# Minibinder variants against a cAMP-binding protein

The target is a cAMP-binding protein from Pseudomonadota.

Target sequence: MNLIELFRHETDVAAIPAGQAVFRAGEPGNVMYVLISGTADVMVGDVVVERAEPGALLGEMALVEHAPRTATVTAVRDCVLVPIDAARFHFLVQQTPYFATHVMKVMAERLRKMDLRLLEAQAKKPG

Starting binder sequence: MSEKEERAMLRRDLAELIKAIEKGEKVLAAVSKGNGNEGLRIYLRESLKYAKNWEKMVTERLQ

Modelled complex:
């Protein structure tokens, strides 16, 4: 079972046209999203840290921390996303092994991409 | 999916997350503050915090 199949019957969806933000850095947020179709860029300042494709998890850090969004997510193609609040997130983690495993894979890949970007920037520093 | 298969998947991916956390901590410690990548450094720090909380939760589930 892939993650998108888990949500194929979902009717509570967000449709975000290409060029528009799903959410912006600094905004309050208590909902994460699963990208069902389309593509989006995850940006920290001017840097694209991730190109999100269907199956991606977006905004999950805000669920745990009750903290402002740490990145801006902008649709590159028209996107359909499933919003997931904290209660549903925890339910999915407890009841759906594929969801919990997918979350860990996403986190590990995100950390690896950030490590690469920081090391590249350090290597290119002036002087 | 059986409980055994679920636990095996969780353990495998938890091990990969732990490796990623350890490397991220070392990168964060090595990167100079104020070199023009402050936003990325902060994002990595927050990502590590979230990943460590997740690691703790999954580890407890596997006990």

All structures and binding outcomes here are computed predictions, not laboratory measurements.

## The binder's N-terminus and first helix

The binder's M1 rests against the target's Y98. If I introduce M1W, what happens to binding?

Predicted binding stays put, so the starting binder remains the reference, the best design so far on which each mutant is built. Tryptophan meets the same Y98, and its extra bulk appears to add little.

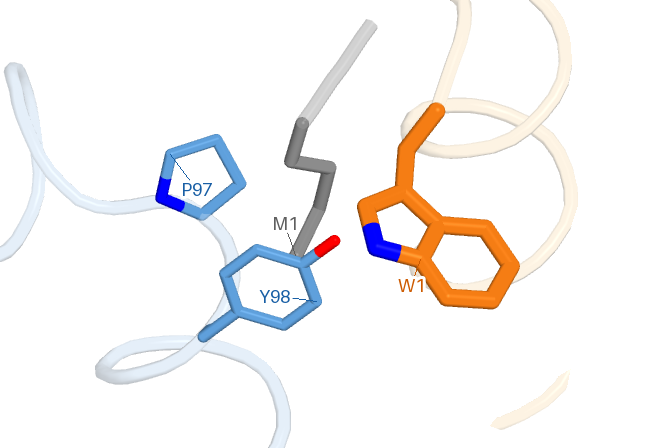
M1W beside the target's P97 and Y98, with the old side chain gray, the new one orange and target residues blue. Here and below, any dashes link polar atoms that lie close in one sampled model; a bond that most other predictions lack is treated as absent in the text.

The binder's D13 lies against the target's M104 and K105, while I21 grazes the target's L111. Could D13E/I21L give a tighter hold?

No, the predicted hold is far looser. The mutant cannot be placed reliably on the target, so no contacts explain the loss, and neither change can be blamed alone.

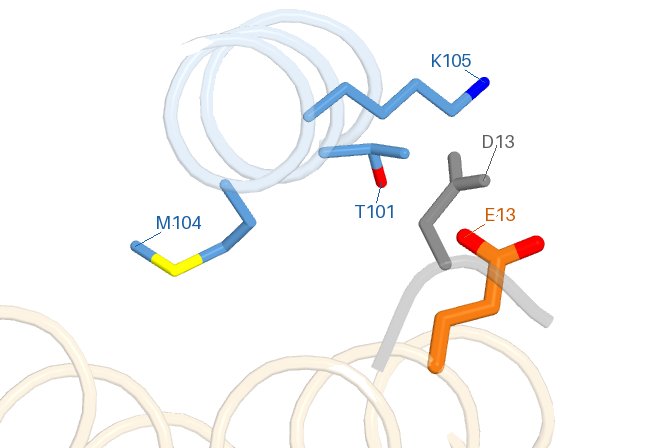
D13E with the target's T101, M104 and K105.

## The middle of the second helix

The binder's L48 touches the target's L111, and Y50 meets the target's E60, M61, V64 and M107. Is L48F/Y50Q expected to keep, gain or lose binding?

It is likely to lose binding. F48 still reaches L111, but Q50 gives up V64 while keeping the other partners. Glutamine may cover this largely nonpolar patch less well than a ring, though L48F could also contribute.

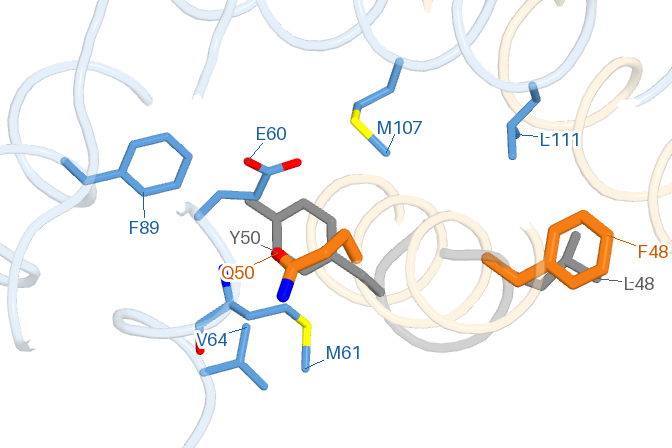
L48F/Y50Q among the target's E60, M61, V64, F89, M107 and L111.

Suppose I introduce Y50F alone, at that same patch. What happens to binding?

Predicted binding increases, and this mutant becomes the reference. F50 keeps the target's E60, V64 and M107, leaves M61, and reaches F89 and V103. Without its hydroxyl, the ring probably settles more easily among these hydrophobic side chains.

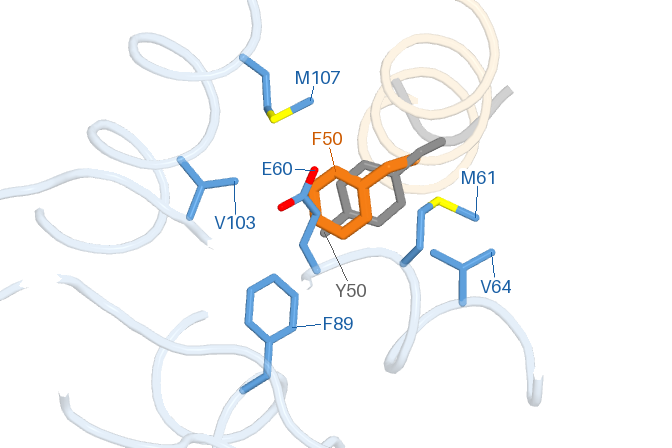
Y50F among the target's E60, M61, V64, F89, V103 and M107.

## Contacts along both helices

In the first helix, the binder's E6 leans on the target's P97. Could E6L tighten the hold?

No, the modelled hold stays similar, and the change is not kept. Leucine touches the same proline, which suggests that this contact gains little from a nonpolar side chain.

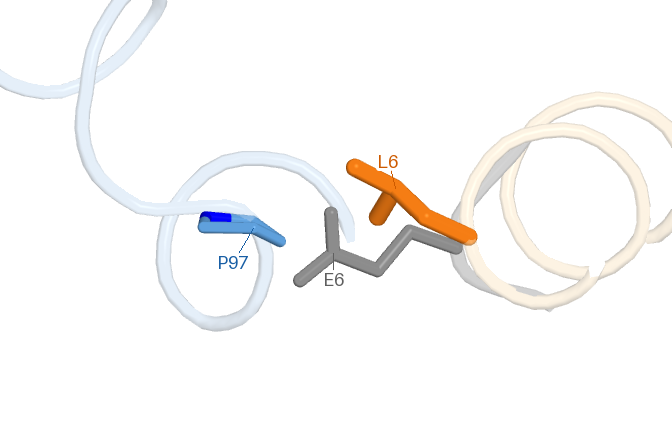
E6L next to the target's P97.

In the second helix, the binder's K49 touches the target's M61 and forms a salt bridge with its E65. Would K49E keep, gain or lose binding?

It is likely to keep it, leaving the reference as it is. E49 still touches M61 but now puts a negative charge near E65. The bridge may matter little, or a new hydrogen bond from the binder's E46 to the target's T70 may compensate.

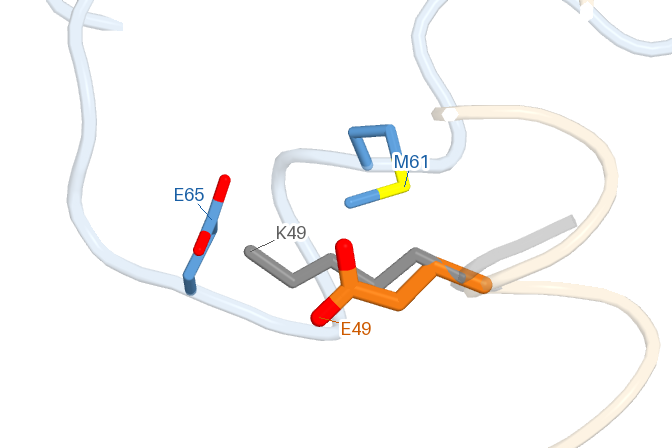
K49E with the target's M61 and E65.

What happens to binding if D13Q replaces the aspartate lying against the target's M104 and K105?

Computed binding is about the same, so D13 stays. Glutamine keeps both partners and adds the target's T101. A negative charge seems unnecessary here, despite the neighboring lysine.

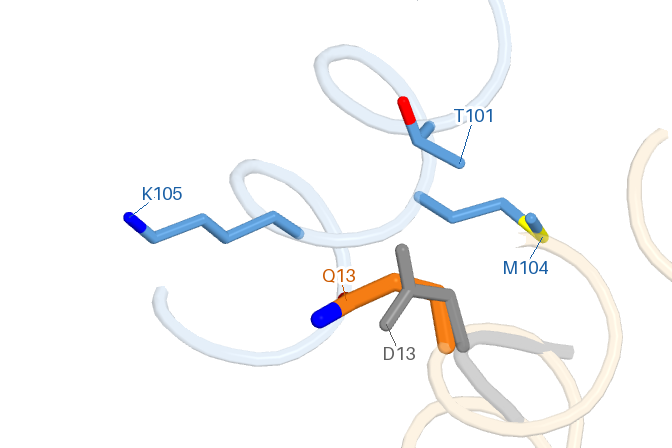
D13Q beside the target's T101, M104 and K105.

The binder's L10, in the first helix, sits against the target's M104. Could L10R strengthen the hold?

No, a far looser hold is predicted. Arginine only brushes the target's T101 and M104, and the binder's E6 loses its contact with the target's P97. The likely cost is putting a charge where leucine met a nonpolar surface.

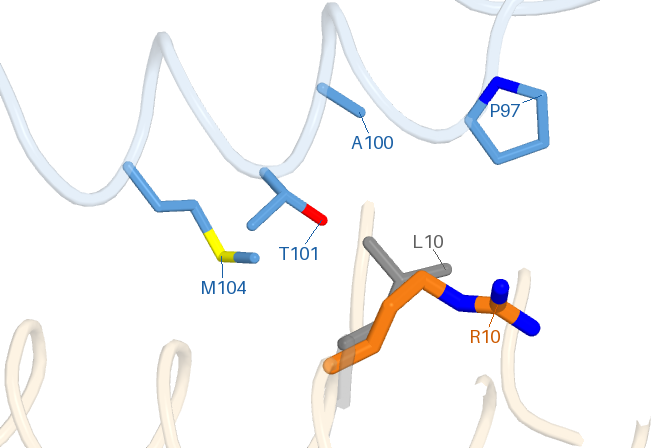
L10R with the target's P97, A100, T101 and M104.

The binder's E46, in the second helix, touches the target's M61 and lies near its similarly charged E65. Should I expect E46L to keep, gain or lose binding?

Expect it to keep binding, with no new reference. Leucine contacts the target's M61 and T70 and removes the like-charge pairing, which apparently costs little.

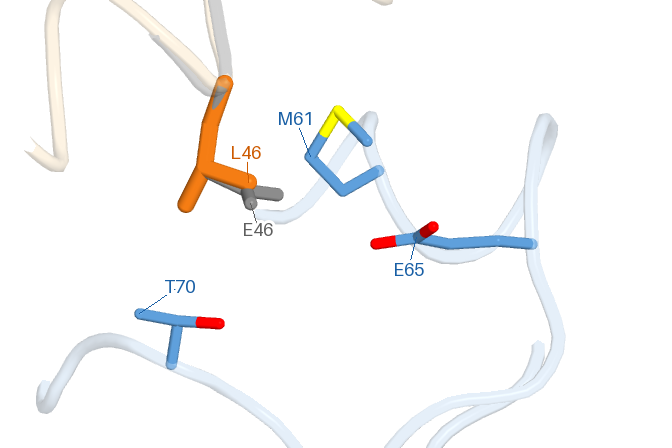
E46L near the target's M61, E65 and T70.

The binder's L10 meets the target's M104, and L44 in the second helix meets the target's M114 and L118. What happens to binding with L10F/L44G?

Predicted binding decreases sharply. F10 shifts to the target's P97 and T101, while G44 loses both partners and only skims the target's L111. The salt bridge from the binder's E16 to the target's R112 also disappears. Glycine removes hydrophobic packing and can destabilize a helix, making it a plausible cause, but L10F may share the blame.

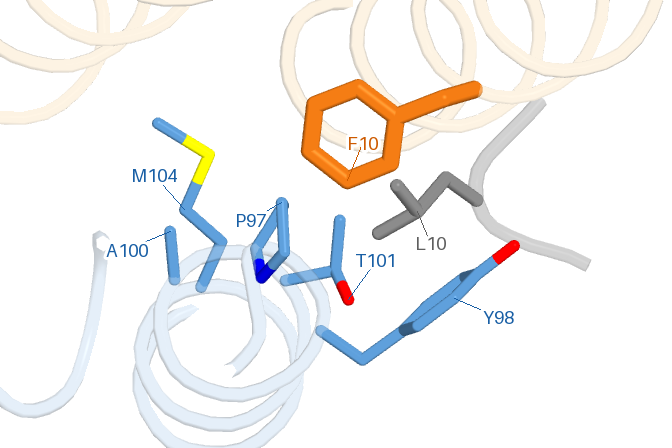
L10F among the target's P97, Y98, A100, T101 and M104.

Could E46R, reversing the binder's charge beside the target's M61 and E65, give a tighter hold?

No, the computed hold is looser. Arginine does form a salt bridge with E65 and touches the target's M61 and T70. However, the binder's Y43 and S47 lose their hydrogen bonds to the target's R110, which may outweigh the new bridge.

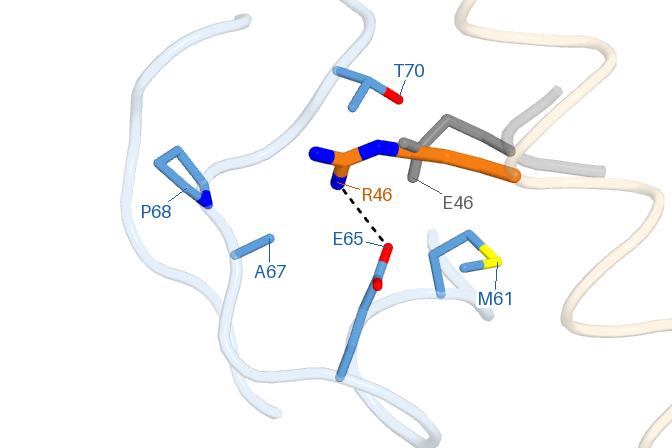
E46R with the target's M61, E65, A67, P68 and T70.

## The second helix and its surroundings

The binder's N53 grazes the target's V64, while R61 touches the target's Q94 and hydrogen-bonds to the backbone of its V93 and Q94. Is N53F/R61L expected to keep, gain or lose binding?

It is likely to gain binding, and both changes join Y50F in the reference. F53 sits against V64, while L61 gives up the hydrogen bonds and only brushes V93. The binder's M57 now meets the target's F89 and V93. Broader hydrophobic contact may explain the gain, but neither change can take sole credit.

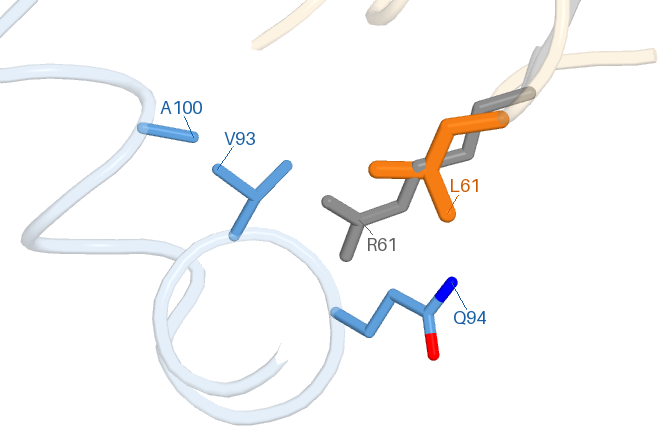
R61L beside the target's V93, Q94 and A100.

The binder's F50 nestles among the target's E60, V64, F89, V103 and M107. If I introduce F50K, what happens to binding?

Modelled binding decreases. Lysine forms a salt bridge with E60, but loses V64, F89 and V103 and approaches the target's positive R110. A charge pair seems a poor substitute for the ring's nonpolar contacts.

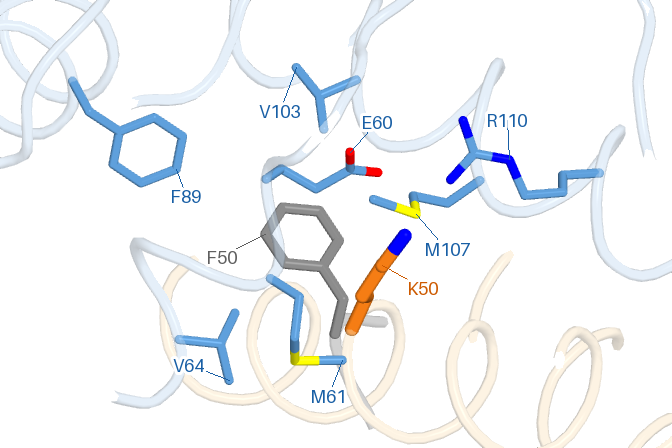
F50K among the target's E60, M61, V64, F89, V103, M107 and R110.

The binder's E6 touches the target's P97, and E46 lies by the target's M61 and E65. Could E6R/E46S improve the hold?

No, the predicted hold stays similar, and neither change is carried forward. R6 keeps P97, while S46 makes only glancing contact with the target's M61 and T70. Both glutamates appear dispensable.

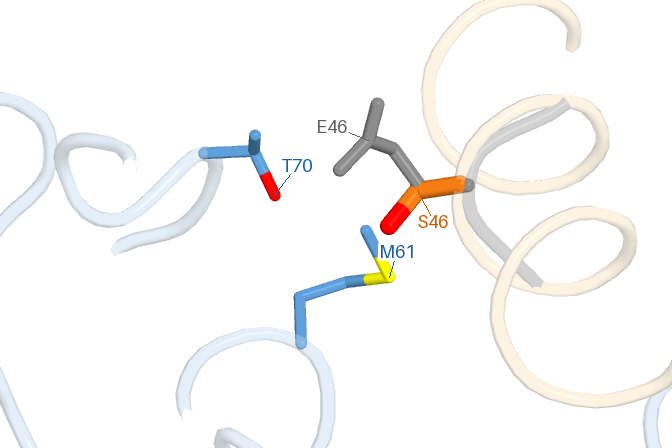
E46S with the target's M61 and T70.

The binder's F53 rests on the target's V64. Would F53Y keep, gain or lose binding?

It is likely to keep it, so the reference retains F53. Tyrosine preserves the V64 contact and adds a hydrogen bond to the target's H90. That bond may merely repay the cost of taking the hydroxyl out of water.

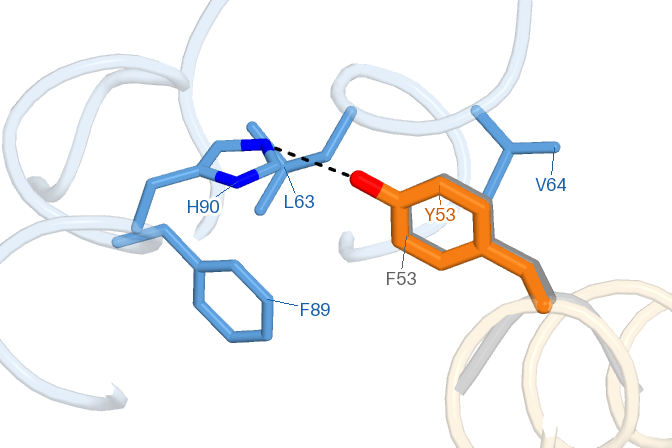
F53Y near the target's L63, V64, F89 and H90.

The binder's W54 spans the target's F89, V93, A100, V103 and M104. What happens to binding if I introduce W54V?

Predicted binding increases, and this mutant becomes the reference. Valine keeps only F89 and V103, but the binder's L17 and A51 now reach the target's M104 and M107, respectively. The binder's L10 moves from the target's M104 to its P97. A smaller side chain probably lets both helices seat better.

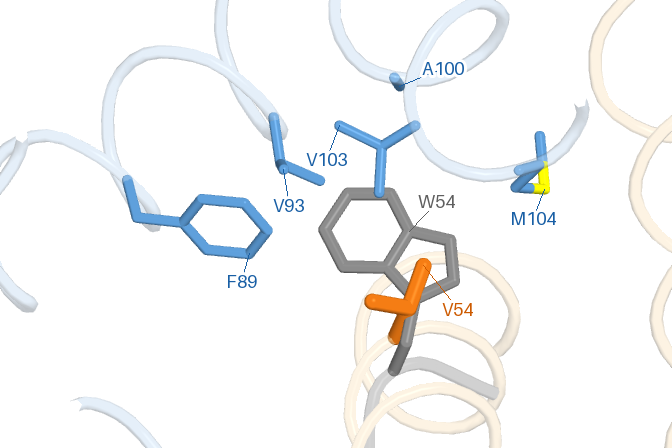
W54V among the target's F89, V93, A100, V103 and M104.

The binder's F53 now touches both V64 and F89 on the target. Could F53I give a tighter hold?

No, the modelled hold stays similar, and F53 remains. Isoleucine keeps V64 but not F89, suggesting that a nonpolar contact with V64 suffices without a ring.

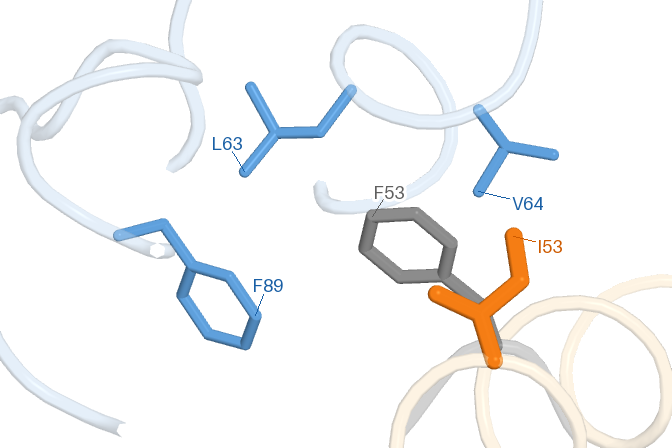
F53I beside the target's L63, V64 and F89.

In the loop between the binder's helices, N37 skims the target's L118 and A121, while the binder's V54 meets the target's F89 and V103. Is N37Y/V54A expected to keep, gain or lose binding?

It is likely to keep it, and the reference stands. Y37 lies against the target's L118, A121 and Q122, hydrogen-bonding to Q122, while A54 scarcely reaches V103. A gain at the loop may offset a loss in the helix, or both changes may be neutral.

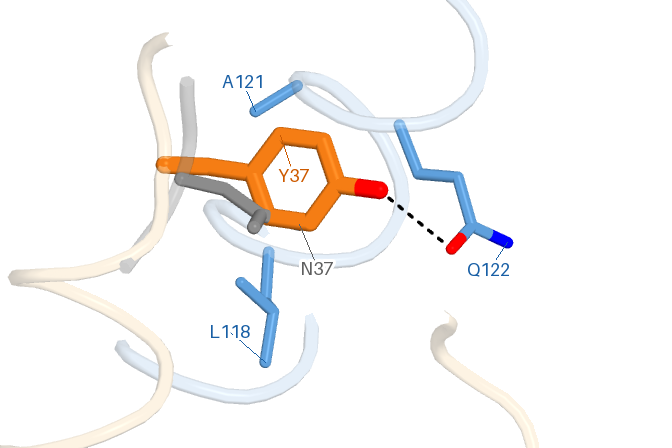
N37Y with the target's L118, A121 and Q122.

## The interface as a whole

The best design overall carries Y50F/N53F/W54V/R61L. It is predicted to bind far better than the starting binder, and its interface is modelled with confidence.

Final binder sequence: MSEKEERAMLRRDLAELIKAIEKGEKVLAAVSKGNGNEGLRIYLRESLKFAKFVEKMVTELLQ

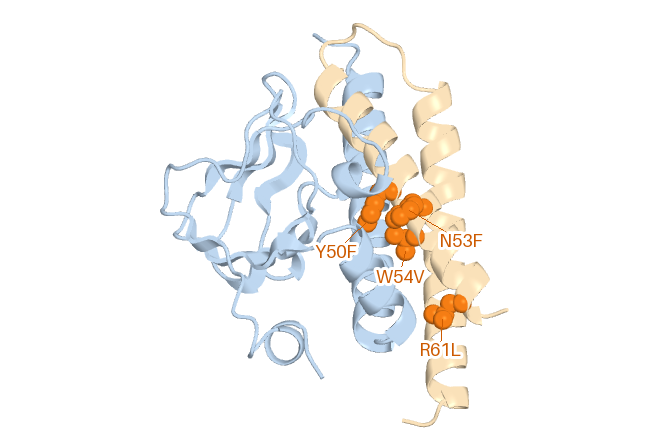
The whole final complex, with the target pale blue, the binder pale orange and side chains that differ from the start as orange spheres.

The predictions favor a hydrophobic face on the binder's second helix, fitted to the target's V64, F89, V103 and M107. Phenylalanine does best among the residues tried at binder position 50, and valine beats tryptophan at 54. Phenylalanine, tyrosine and isoleucine serve similarly at 53, although the gain from replacing asparagine is seen only together with R61L.

They also favor keeping the binder's leucines at 10 and, less certainly, 44, along with the hydrogen bonds from its Y43 and S47 to the target's R110. Binder positions 1, 6 and 49 tolerate the changes tried. The choices to avoid are arginine at 10 or 46, lysine at 50, and the pairs D13E/I21L, L48F/Y50Q and L10F/L44G. In these models, well-sized nonpolar side chains do more for binding than added salt bridges or hydrogen bonds.